Editing a nanobody against a head decoration protein

The target is a head decoration protein from Pseudomonadota: MATFTQPKDPGDLLLVEVCAGWTKDKVTLLGGTNYSFGQVLAKVSGKYQVLDLAGTGTAKKSAAILIEAVDATDGDEPGVVISRGAVVDSAELTWPAGITEAQKATALDELNTLGIVARAAL

The starting binder is a nanobody of 118 residues: QVQLQESGGGLVQAGGSLRLSCAASAASLRFFFMGWYRQAPGKERAAAAAATNTGLTFAADSVKGRFTISRDNAKNTVYLQMNSLKPEDTAVYYCAALDVDGTISLYWGQGTQVTVSS

The site combines target strands, carrying V16, A86, V87, V117 and R119, with target loops, carrying V18, C19, W22 and G115. Much of it is nonpolar. At the start, all three of the nanobody's binding loops (CDR1, CDR2 and CDR3) touch it. In the binder's framework, Y37 hydrogen bonds to the backbone of target V18, and A47 rests on target C19.

Numbering runs sequentially along each chain, not by an antibody scheme, and residues belong to the binder unless marked as the target's. All structures and binding outcomes here come from a computer model, not from measurement.

The first variant changes F to P at position 32 in CDR1, where F32 has no steady target contact. This sequence is predicted to bind more tightly and becomes the current lead. P32 packs against target V117, and the pose shifts, bringing A50 to target W22 and T54 to target T113 while some other contacts lapse. Proline may help both by packing and by restricting the loop's shape.

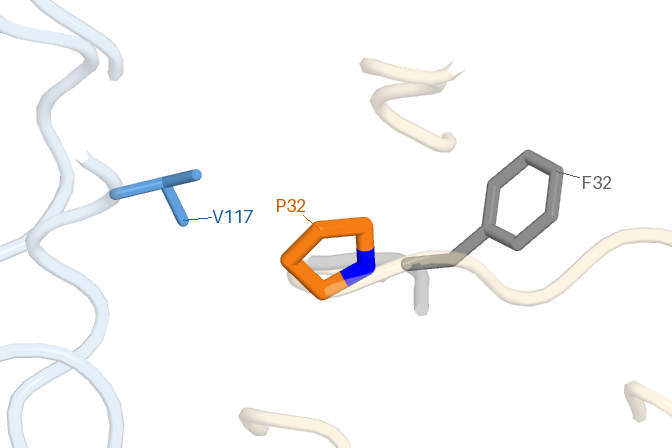
F to P at position 32 beside target V117, with the old binder laid onto the new pose, the old side chain gray, the new one orange and the target blue. The close-ups each come from a single predicted structure, whose polar contacts are dashed; some don't hold up in repeat predictions, and the text doesn't count them.

The next variant changes P to N at position 32 and L to M at position 106. P32 lies against target V117, and L106 grazes target A2. Together these edits have essentially no effect on predicted binding, so the lead stays. The pose shifts, N32 only brushes target V117 and R119, and M106 makes no steady contact. New packing between V100 and target V87 may compensate.

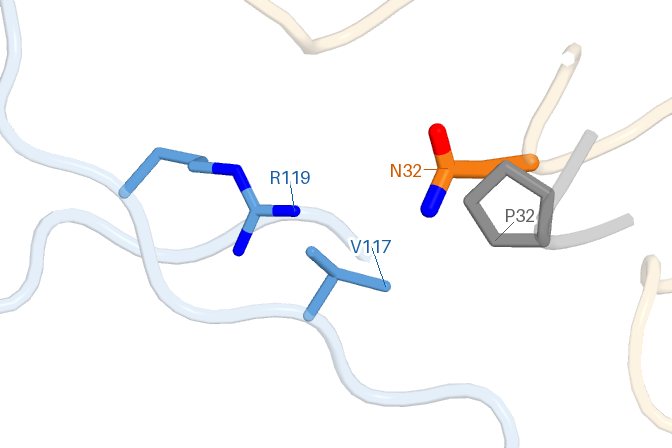
P to N at position 32, with target V117 and R119.

In CDR3, V to T at position 100 alters a residue that packs against target V117 and R119 and has a backbone hydrogen bond to the latter. The computed effect on binding is neutral, and V100 is kept. T100 loses that bond but packs against target V87 and R119, so its similar branched shape seems an adequate substitute.

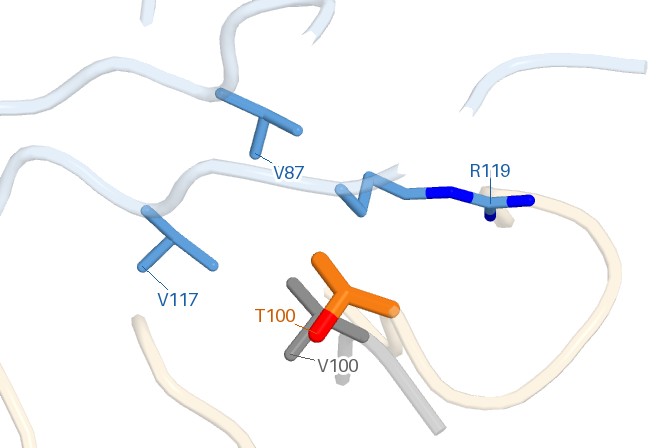
V to T at position 100, with target V87, V117 and R119.

L to E at position 106 replaces the CDR3 leucine that grazes target A2. Against the current lead, this variant wins on predicted affinity and takes its place. In a shifted pose, E106 packs against target F4 and hydrogen bonds to target Q6, while F33 gains target A86, V87 and V117. The benefit may come from the new polar contact, the reseating of F33, or both.

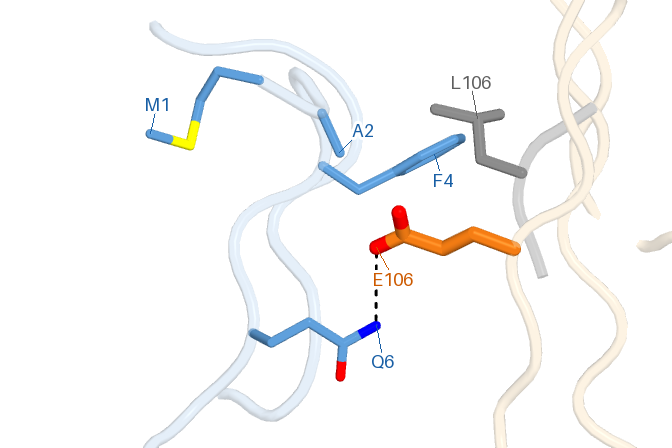
L to E at position 106, with target M1, A2, F4 and Q6.

In CDR2, T to N at position 54 edits a residue lightly touching N112 and T113 on a target helix. In this binder, the edit leaves modelled binding about the same and is not kept. N54 hydrogen bonds to the side chain and backbone of target N112, but L56 leaves target W22, which may cancel the gain.

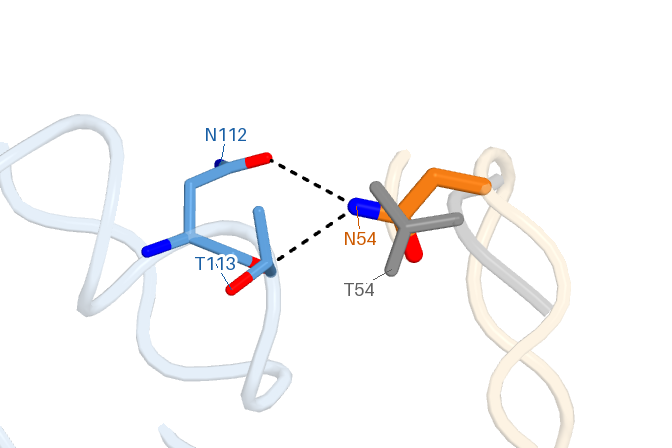
T to N at position 54, with target N112 and T113.

Another variant changes F to H at position 58, D to S at position 99 and S to T at position 105. F58 sits against target C19 and W22, and the other two have no steady contact. The sequence is predicted to bind more tightly and becomes the lead. H58 keeps the same partners, and S99 and T105 gain none, so the contacts do not explain the result.

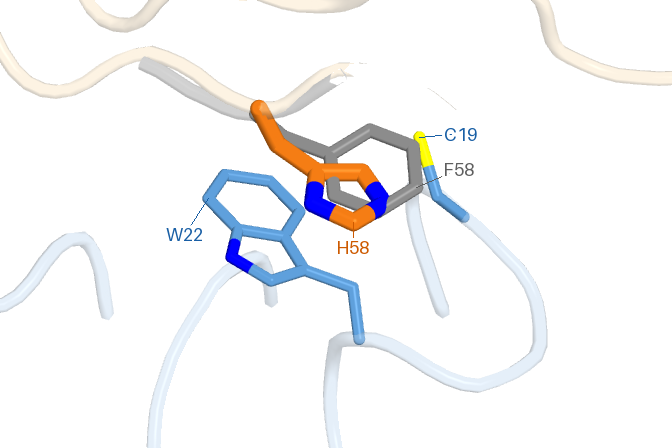
F to H at position 58, with target C19 and W22.

Next come L to Y at position 56 and I to L at position 104. L56 contacts target W22, and I104 contacts target L15, V16 and R119. Introduced together, the edits impair predicted binding and are dropped. Y56 lies on target T113 and L114 instead, L104 loses target V16, and V100 loses target V87. Poorer nonpolar packing in either loop could be responsible.

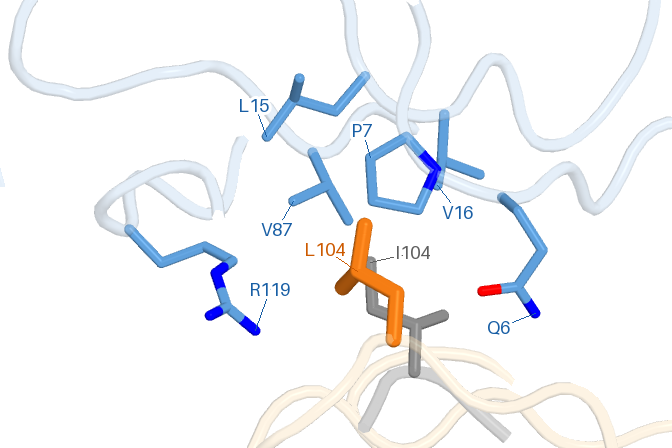
I to L at position 104, with target residues including L15, V16, V87 and R119.

The following variant combines L to D at position 56, L to V at position 98 and G to A at position 102. L56 touches target W22, L98 touches target V16, and G102 has a backbone hydrogen bond to target R119. The computed effect on binding is unfavorable, so the lead stands. V98 keeps its partner, but D56 merely brushes target T113 and A102 has no steady contact. Either loss may outweigh the packing gained by V100 and T103.

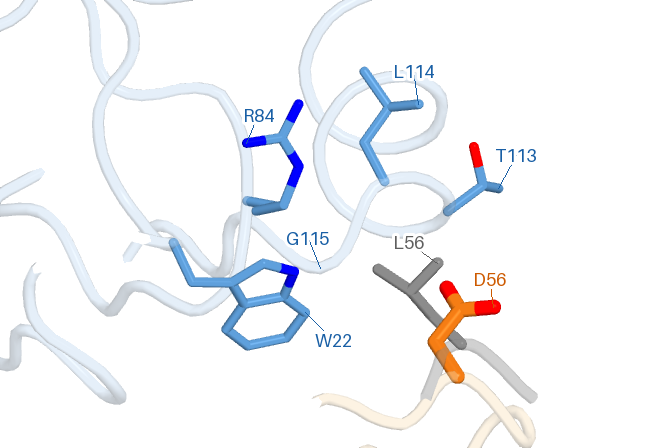
L to D at position 56, with target W22, R84, T113, L114 and G115.

T to I at position 52 enlarges a CDR2 residue that just reaches target W22 and G115. This variant loses to the current lead on predicted affinity and is discarded. I52 packs against both residues, so more contact need not mean a better design. The contacts leave the loss unexplained.

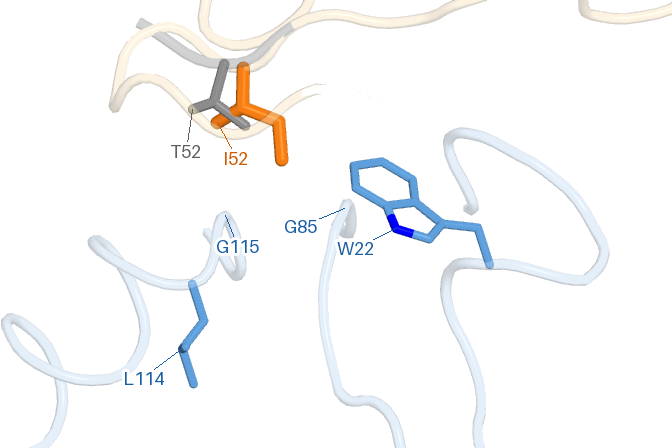
T to I at position 52, with target W22, G85, L114 and G115.

F to V at position 33 is paired with T to S at position 57. F33 spans target V18, G85, A86, V87, G115 and V117, while T57 grazes target W22. The pair sharply reduces predicted binding and is rejected. S57 retains its light contact, but V33 keeps only target V18. The likeliest reason is that valine cannot cover the surface the aromatic ring did.

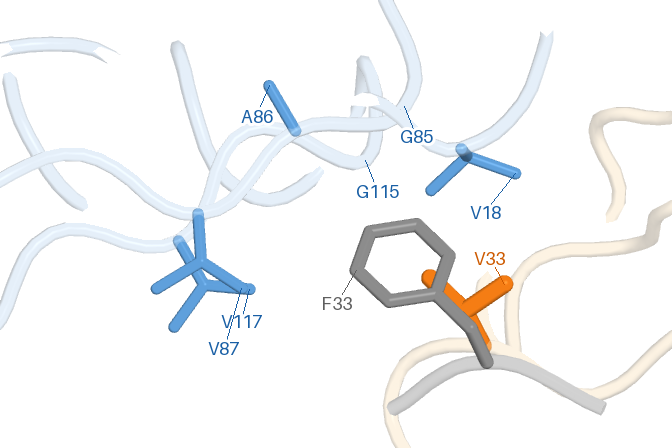
F to V at position 33, with target V18, G85, A86, V87, G115 and V117.

T to N at position 54 returns, now with G to P at position 102. T54 skims target N112 and T113, and G102 has its backbone bond to target R119. This sequence is expected to bind more tightly and becomes the lead. N54 packs against target T113 and bonds to it backbone to backbone, while P102 has no steady contact. The pose shifts: P32 gains target N112 and G115, and F33 trades target G85, A86 and V117 for target W22. Since N54 alone was neutral in an earlier lead, the proline may help by reshaping CDR3, though no variant isolates it.

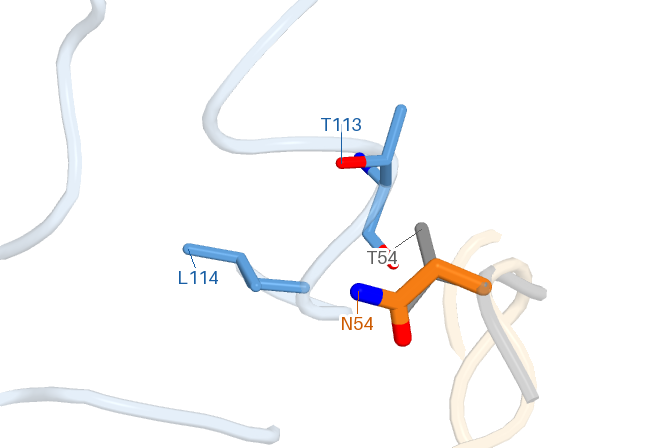
T to N at position 54, with target T113 and L114 and the old binder laid onto the new pose.

The next variant changes N to F at position 53, S to V at position 99 and T to S at position 105. N53 rests on target T113, and S99 grazes target V117. T105 now packs against target V87, V117 and R119, hydrogen bonding to the arginine. Together the edits improve predicted binding and are carried forward. F53 and V99 keep the same partners, S105 retains target V87 and the hydrogen bond, and L98 gains target V117. A more nonpolar interface may help, but no single edit can take the credit.

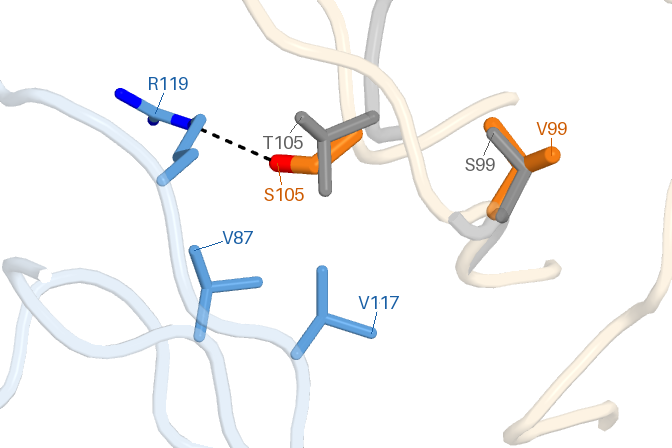
T to S at position 105 and S to V at position 99, with target V87, V117 and R119.

N to H at position 54 replaces the residue whose backbone pairs with target T113. The computed effect on binding is strongly unfavorable, and N54 stays. H54 still packs there but loses the hydrogen bond. F53 also leaves target T113, and a salt bridge from R30 to target D109 disappears, suggesting that the bulkier ring unseats the binder from the helix.

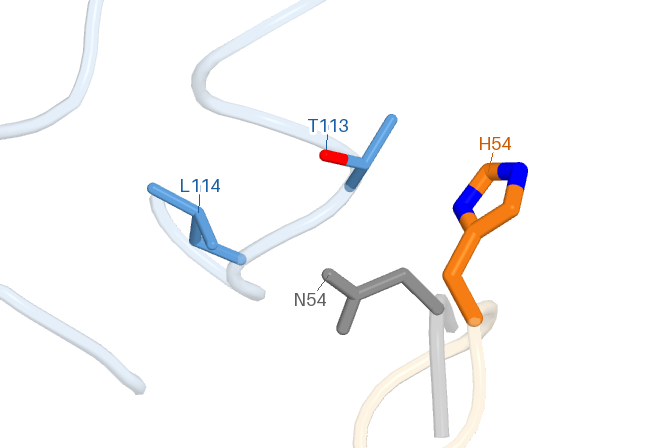
N to H at position 54, with target T113 and L114.

V to Q at position 100 changes a residue now only skimming target N112 and V117. The variant ties with the current lead on predicted affinity and is not adopted. Q100 hydrogen bonds to target N112 and the backbone of target A118, but these bonds may only repay the cost of taking polar groups out of water.

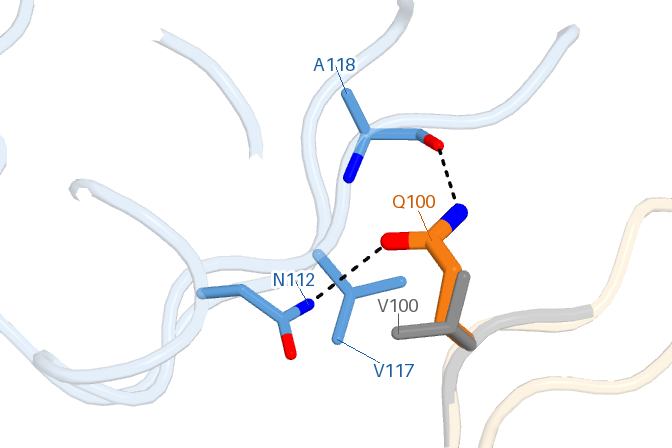
V to Q at position 100, with target N112, V117 and A118.

Another variant changes T to V at position 57, H to F at position 58 and S to M at position 105. T57 grazes target W22, H58 packs against it, and S105 touches target V87 and bonds to target R119. In this binder, the edits reduce predicted binding and are dropped. V57 keeps its light contact and F58 adds target C19, but M105 has no steady partner. The lost hydrogen bond is a plausible cause, although A50 and L98 also lose some packing.

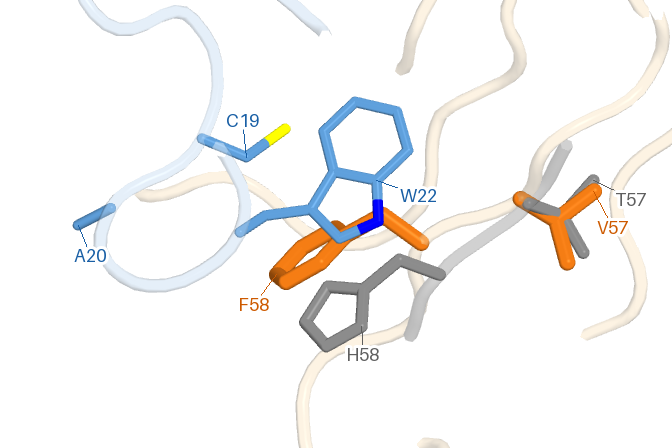
H to F at position 58 and T to V at position 57, with target C19, A20 and W22.

N to D at position 54 comes with L to W at position 98. N54 holds target T113, and L98 nestles among target V18, A86, V87 and V117. The sequence is predicted to bind far more loosely and is rejected. D54 preserves the packing and backbone bond, while W98 gains target V16 but loses target A86 and V117. Tryptophan may be too large for this patch, though the new charge at position 54 could also contribute.

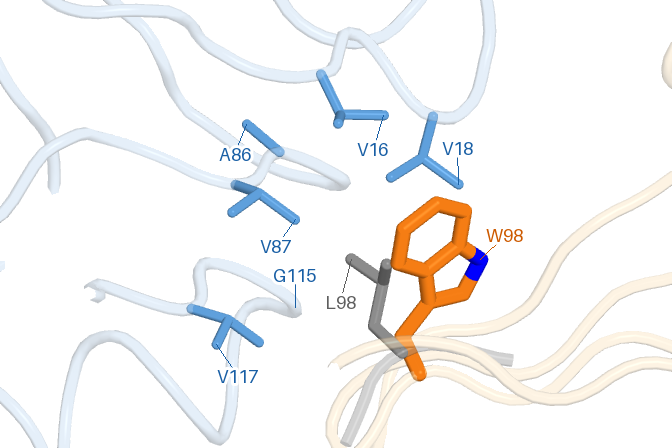
L to W at position 98, with target V16, V18, A86, V87, G115 and V117.

F to I at position 33 is combined with N to G at position 54. F33 lies against target V18 and W22, and N54 against target T113. Together the edits severely impair predicted binding and are discarded. I33 keeps both partners and adds target G85 and G115, while G54 keeps the backbone bond but loses the packing. L98 and S105 also lose contacts. The missing ring, a more flexible CDR2, or both may loosen the fit.

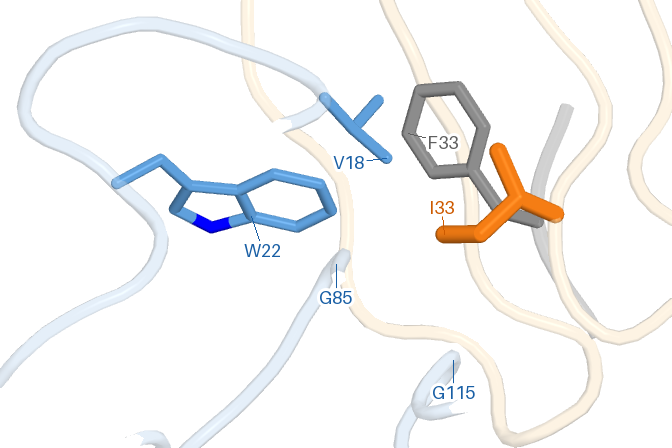
F to I at position 33, with target V18, W22, G85 and G115.

V to P at position 100 again edits the residue skimming target N112 and V117. The computed effect on binding is neutral, so the lead is unchanged. P100 makes the same faint contacts, consistent with a tolerant position.

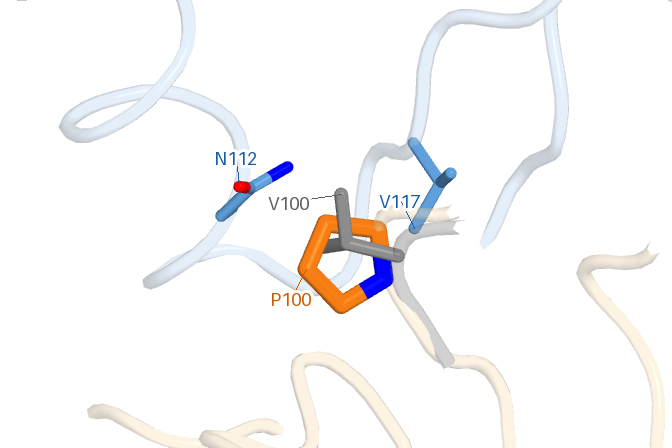
V to P at position 100, with target N112 and V117.

The best design overall is the lead established by the twelfth variant: QVQLQESGGGLVQAGGSLRLSCAASAASLRFPFMGWYRQAPGKERAAAAAATFNGLTHAADSVKGRFTISRDNAKNTVYLQMNSLKPEDTAVYYCAALVVDPTISEYWGQGTQVTVSS

It differs from the start by carrying P32, F53, N54, H58, V99, P102 and E106, position 105 having returned to serine. It is predicted to bind far better than the starting nanobody, and its interface is modelled with confidence.

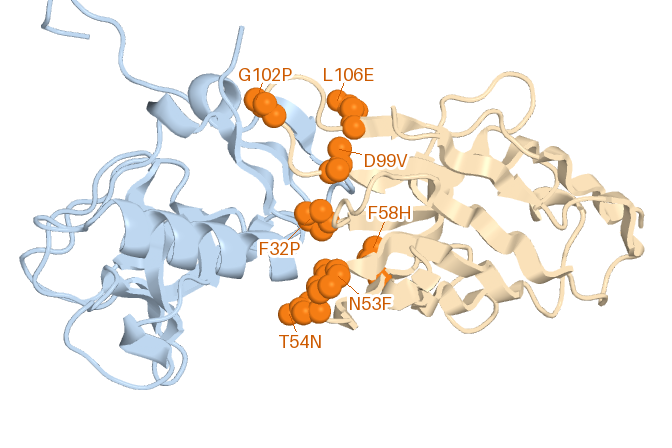
The final complex, with the target pale blue, the binder pale orange and side chains that differ from the start as orange spheres.

Against this target, the predictions favor a nonpolar center of well-matched sizes: proline at 32 against target N112, G115 and V117, phenylalanine at 33 against target V18 and W22, and leucine at 98 among target V18, A86, V87 and V117. Binder A50, T52 and H58 also surround target W22. The favored design supports this packing with polar contacts: asparagine at 54 pairs with the backbone of target T113 beside F53, a small hydroxyl side chain at 105 bonds to target R119, R30 meets target D109, and Y37 bonds to the backbone of target V18. E106 helped when introduced, although it is not among the final contacts.

The predictions argue against isoleucine at 52 and histidine at 54. Less certainly, because these edits came in combinations, they disfavor smaller aliphatic residues at 33, aspartate or glycine at 54, tyrosine or aspartate at 56, valine or tryptophan at 98, and methionine at 105. Position 100 accepts several side chains without predicted gain, even when they add hydrogen bonds.